# Tuning a nanobody against a Brassica OB domain

The target is a Replication protein A OB domain-containing protein from Brassica, possibly just one domain of it.

Target sequence: MKTSEQIPNLSRFNLSPFPDILSQSNVDDVFIDILGEIVGMGEITERKYAGHSTKLLDIQLRDLSETIIECTLWENHAEDVHSYMKNNKTGPVILIGSLMRTKKFNGKISVQNSRFSTKLFLNEEDIDEISEFKKG

Starting nanobody: EVQLVESGGGLVQPGGSLRLSCTASGMTGSISIMGWYRQAPGNQRELAATINSRGITYYADSVKGRFTISRDKNTVYLQMNSLKPEDTAVYYCHLSLQIGPGYDLDYWGQGTQVTVSS

None of these nanobodies has been made or assayed, so every structure and binding effect here is a prediction. Residues are numbered sequentially along each chain, not by an antibody scheme.

The nanobody's CDR1 and CDR2 sit against the target's N26–F31 stretch, while framework residues Y37 and W108 rest on target F116. CDR3 reaches across to target Y49, W74 and F105, and its aspartates D104 and D106 meet the target's basic R101, K103 and R115. Each round mutates the working design, the best so far, and is compared with it.

## The CDR2 edge

Round 1 tries I56T, and computed binding is essentially unchanged. I56 packs against target V27 and V30, whereas the smaller, polar threonine only grazes V30. Nanobody R54 gains contact with target D28, which may compensate. The working design keeps I56.

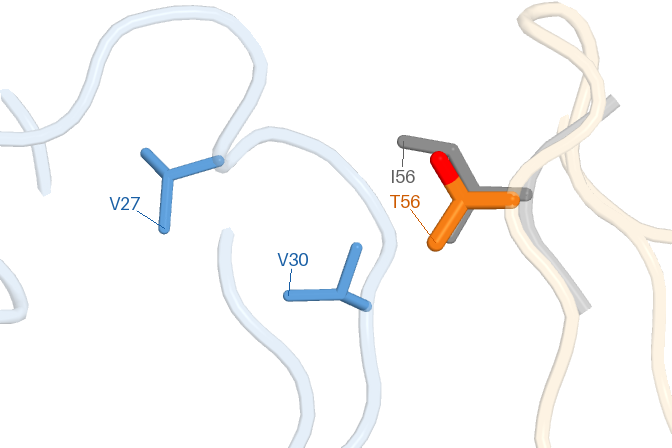
I56T beside target V27 and V30, with the old side chain gray, the new one orange and target residues blue. In every panel, a dashed line is a polar contact in that particular model; only those that persist from model to model count as bonds in the text.

## Around the target's basic patch

Round 2 pairs S96V with G102Y and ranks far lower. The variant has no reliable pose, so explanations are tentative. Valine cannot make the hydrogen bond from S96 to target R101, and tyrosine adds a large ring where glycine skims target W74 and Q112. Either could be responsible.

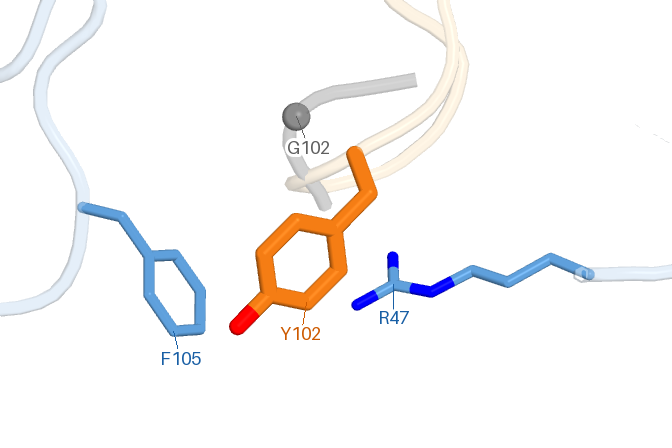
G102Y with target R47 and F105.

In round 3, I33F and Y103E send computed binding sharply down, again without a dependable pose. I33 lies against target D29, F31 and R101, where phenylalanine may be too bulky. Y103 spreads over target Y49, T54, W74 and R115, a partly aromatic surface that probably suits a ring better than a carboxylate.

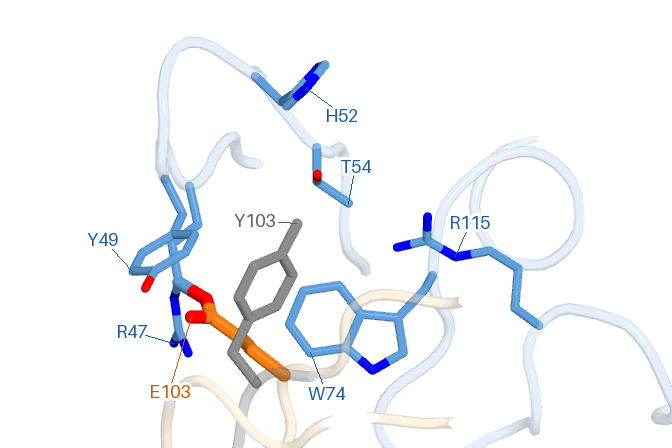
Y103E with target R47, Y49, H52, T54, W74 and R115.

Round 4 makes S96G alone, which is expected to reduce affinity. The hydrogen bond to target R101 disappears, and nanobody I33 loses its packing on target D29 and R101. Although Y103 gains a hydrogen bond to target R115, the serine hydroxyl appears to matter more, perhaps by steadying R101.

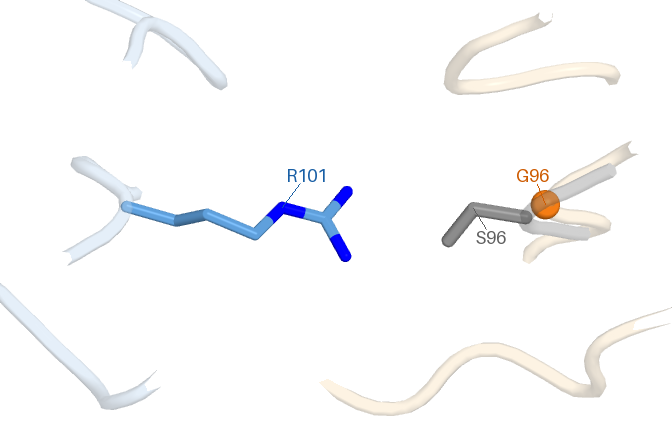
S96G beside target R101.

Round 5 combines I33G and D106E and ranks much lower, with no trustworthy pose. Glycine removes the side chain that covers target F31. Glutamate keeps the charge that pairs D106 with target R115 but carries it farther out. Their effects cannot be separated.

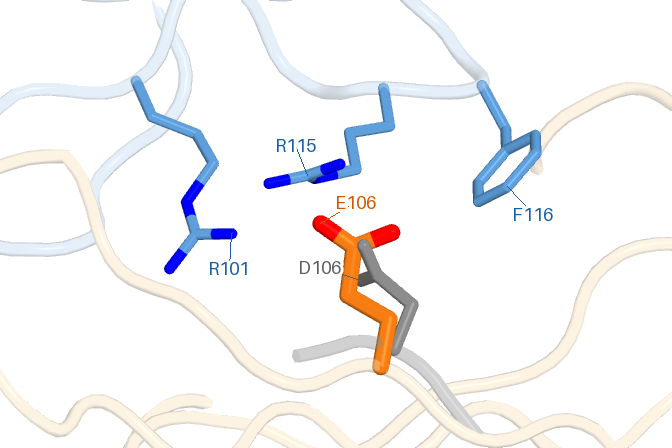
D106E laid onto the working design's pose, with target R101, R115 and F116.

With D106T in round 6, computed binding falls steeply. Threonine still packs on target F116 but, being neutral, cannot form the salt bridge to R115. Nanobody Y37 also loses its packing on F116, suggesting that the charge pair helps seat the adjacent framework.

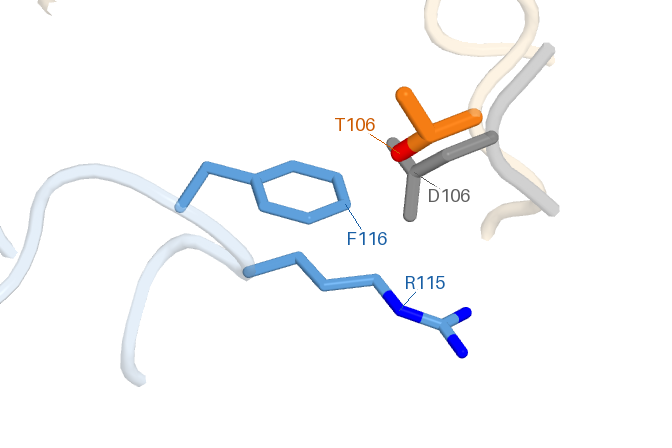
D106T with target R115 and F116.

## Along CDR3

Round 7 introduces I99Y and Y103L, and the variant ranks lower. Tyrosine at 99 touches target Y49, just as isoleucine does. Leucine at 103 also reaches Y49 but gives up target T54, W74 and R115. Losing the broad ring at 103 is the likelier cause, though neither mutation is tested alone.

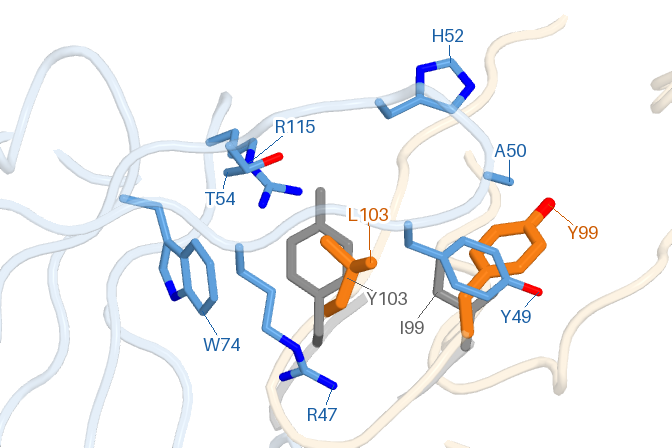
I99Y and Y103L with target Y49, T54, W74 and R115.

D104E and L105M, in round 8, are expected to reduce affinity. Glutamate keeps the salt bridges to target R101 and K103, along with the unfavorable closeness to acidic D29, and methionine still packs on target H52. Nanobody I99 gains a backbone hydrogen bond to target Y49, but Y103 leaves target W74. The longer side chains may be nudging the loop aside.

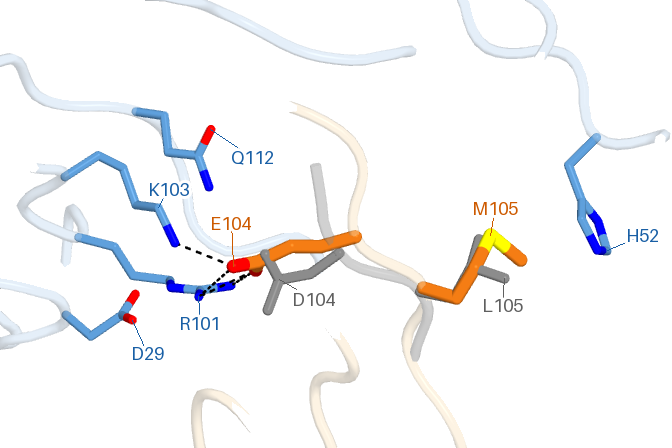
D104E and L105M with target D29, H52, R101 and K103.

Round 9 tests S96K, and computed binding drops heavily. No convincing pose emerges. Lysine would put a long, positively charged side chain where serine bonds to target R101, so repulsion and crowding are both plausible.

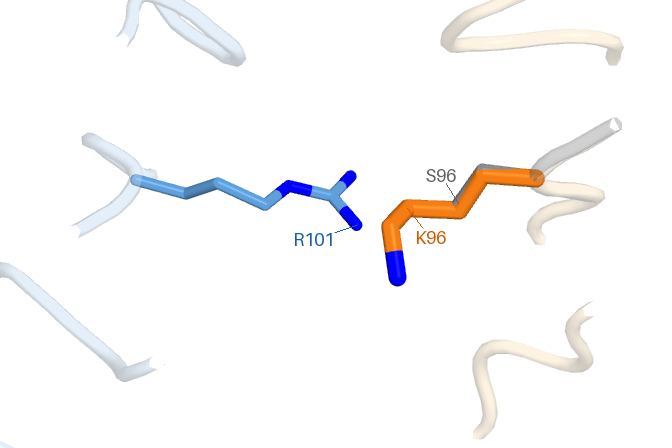
S96K laid onto the working design's pose, beside target R101.

Round 10 brings S96Y together with D106S and ranks far lower, its pose uncertain. Tyrosine has a hydroxyl but holds it much farther out than S96 does, and serine at 106 has no charge to offer target R115. Both arginine contacts are probably disturbed.

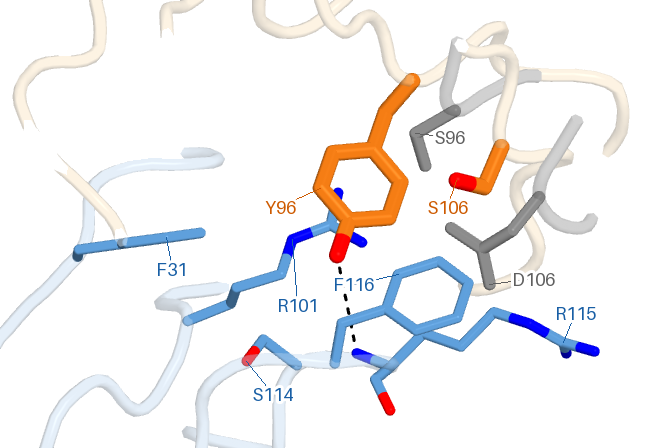
S96Y and D106S with target F31, R101, R115 and F116.

D106N, in round 11, is expected to reduce affinity greatly. Asparagine is nearly the same shape as aspartate and packs on target R115 and F116, yet the salt bridge is gone and nanobody Y37 again loses its packing on F116. Alongside D106T, this strongly suggests that the negative charge itself matters.

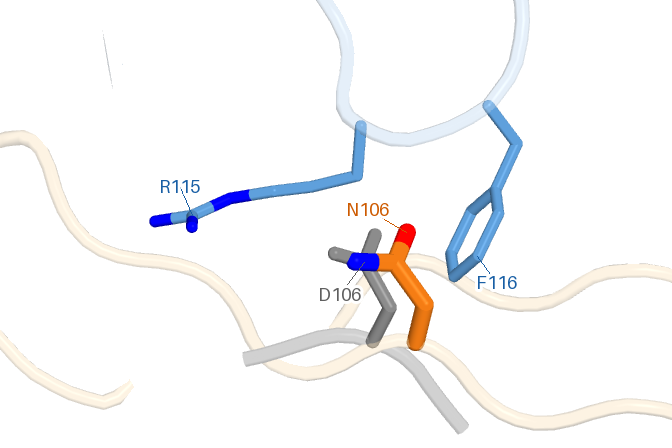
D106N with target R115 and F116.

## CDR1 and CDR2 near target N26

In round 12, S32H and I56Y bring computed binding down. S32 brushes target D29 and R101, while histidine finds no stable contact. Y56 retains the packing on target V27 and V30 and hydrogen bonds to N26, but nanobody R54 loses its own bond to N26, and L105 leaves target H52. The new bond thus looks like a trade rather than a gain.

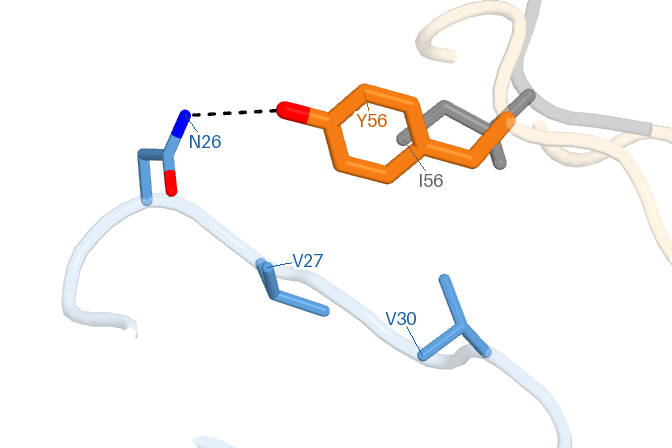
I56Y with target N26, V27 and V30.

Round 13 pairs S32H with R54D and ranks much lower. H32 again has no lasting contact. Aspartate at 54 loses the hydrogen bond to the target's N26 backbone and brings negative charge toward the acidic D28 and D29. Packing also slips elsewhere, including nanobody P101 on target F105. The charge reversal may explain the larger drop than in round 12, but it is not isolated.

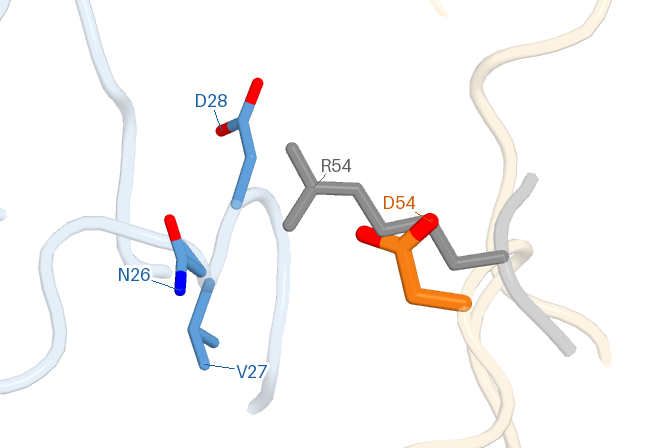
R54D with target N26, V27 and D28.

## Contacts with target H52 and F31

Round 14 makes D104E and L105S, and computed binding goes far down. E104 keeps its salt bridges and adds a backbone hydrogen bond to target R115, but serine loses the contact L105 has with target H52. Nanobody Y103 shifts from target T54 toward R47 and K48, and the bond from S96 to target R101 breaks. Since D104E with methionine at 105 fares less badly, a sizeable nonpolar residue there seems to support the loop.

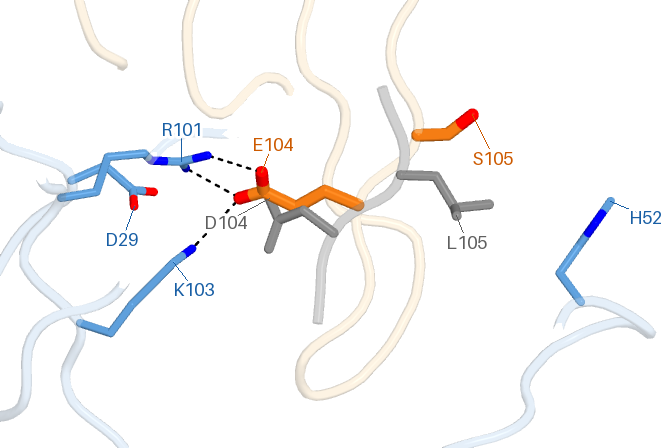
D104E and L105S with target D29, H52, R101 and K103.

Y58M, in round 15, ranks lower. Tyrosine spans target F31 and L99, whereas methionine touches only F31. A new salt bridge from nanobody R54 to target D28 does not make up the difference, so the flat ring seems better suited to this nonpolar patch.

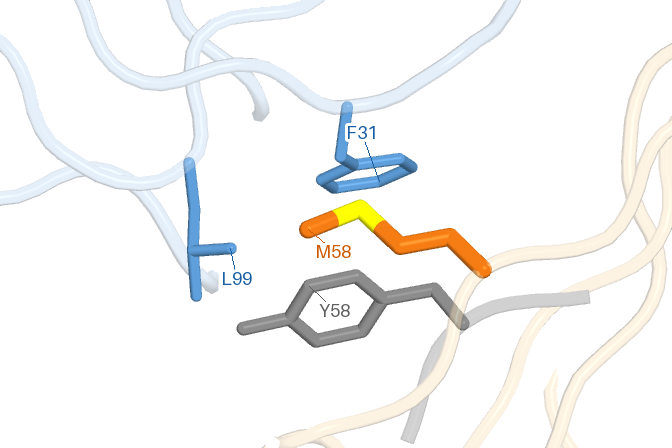
Y58M with target F31 and L99.

## The CDR3 tip and CDR1

Round 16 tries I99L and G102Q, which are expected to reduce affinity substantially. Leucine loses the packing on target Y49 and only grazes A50. Glutamine makes just glancing contact with target W74, S110 and Q112. The cause could be leucine's different branching, or the loss of a glycine that lets the loop turn tightly.

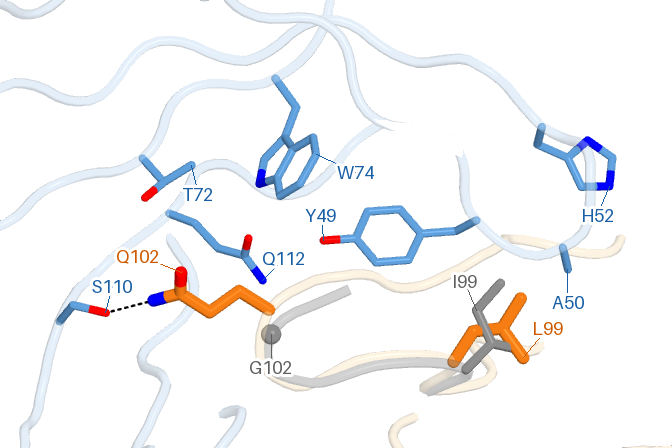
I99L and G102Q with target Y49, A50, W74, S110 and Q112.

Round 17 combines I33L and G100A, and computed binding goes up. Leucine packs on the same target D29, F31 and R101 as isoleucine. Alanine lightly touches target R47, where glycine lightly touches Y49. These contacts do not explain the gain; a snugger fit or a stiffer loop is possible, and neither mutation can claim it alone. Nanobody L47 leaves target S117, as in several lower-ranked variants, so that contact looks dispensable. Both mutations enter the working design.

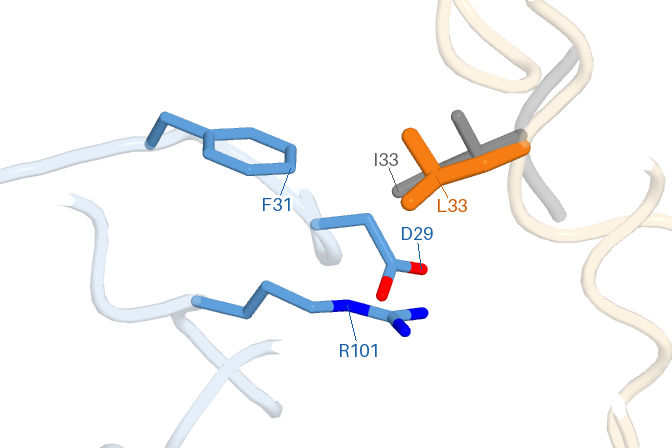
I33L with target D29, F31 and R101.

Round 18 adds I99V, which is expected to enhance affinity. Valine is one carbon smaller but keeps isoleucine's branching near the backbone and its packing on target Y49. Nanobody P101 gains a backbone hydrogen bond to target R47, and Y103 gains packing on target K48, while a hydrogen bond between nanobody S32 and target R101 is lost. The trimmed side chain may let the loop settle closer. I99V is kept.

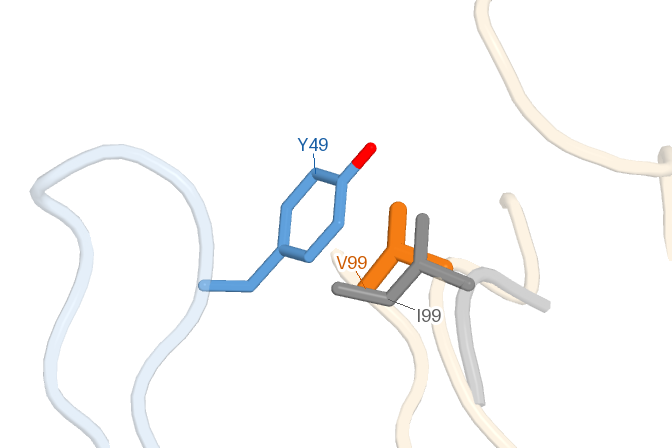
I99V beside target Y49.

## What this target wants

The best design carries I33L, I99V and G100A. It ranks far higher than the start, and its interface is predicted with confidence.

Final nanobody: EVQLVESGGGLVQPGGSLRLSCTASGMTGSISLMGWYRQAPGNQRELAATINSRGITYYADSVKGRFTISRDKNTVYLQMNSLKPEDTAVYYCHLSLQVAPGYDLDYWGQGTQVTVSS

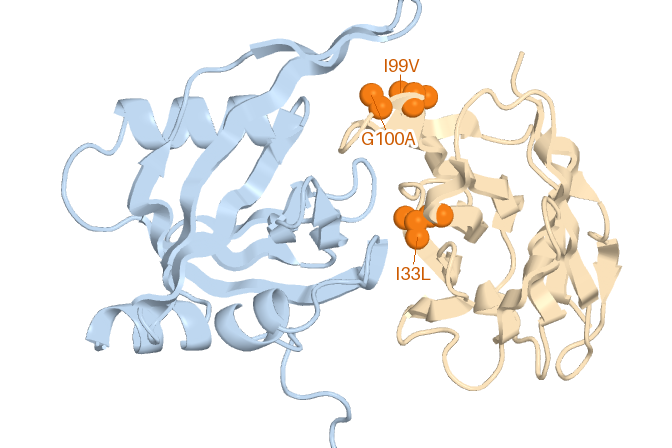
The final complex, with the target pale blue, the nanobody pale orange and the mutated side chains as orange spheres.

The predictions favor short, precise partners for the target's basic patch: serine at 96 for R101, aspartate at 106 for R115, and aspartate at 104 for R101 and K103. The evidence is clearest at 96 and 106, where single mutations rank lower.

Around these, they favor tyrosine at 58 over target F31 and L99, and a small branched residue at 99 against target Y49. Paired mutations point more tentatively to tyrosine at 103, leucine at 33 and 105, alanine at 100, glycine at 102 and arginine at 54. Framework Y37 and W108 cover target F116 but are never varied, while position 56 tolerates threonine.

The changes to avoid are neutralizing D106, removing or enlarging the S96 side chain, giving up either tyrosine ring at 58 or 103, and probably adding bulk at 102 or acid at 54. The predicted gains against this target come from small aliphatic adjustments that leave its charge pairs intact.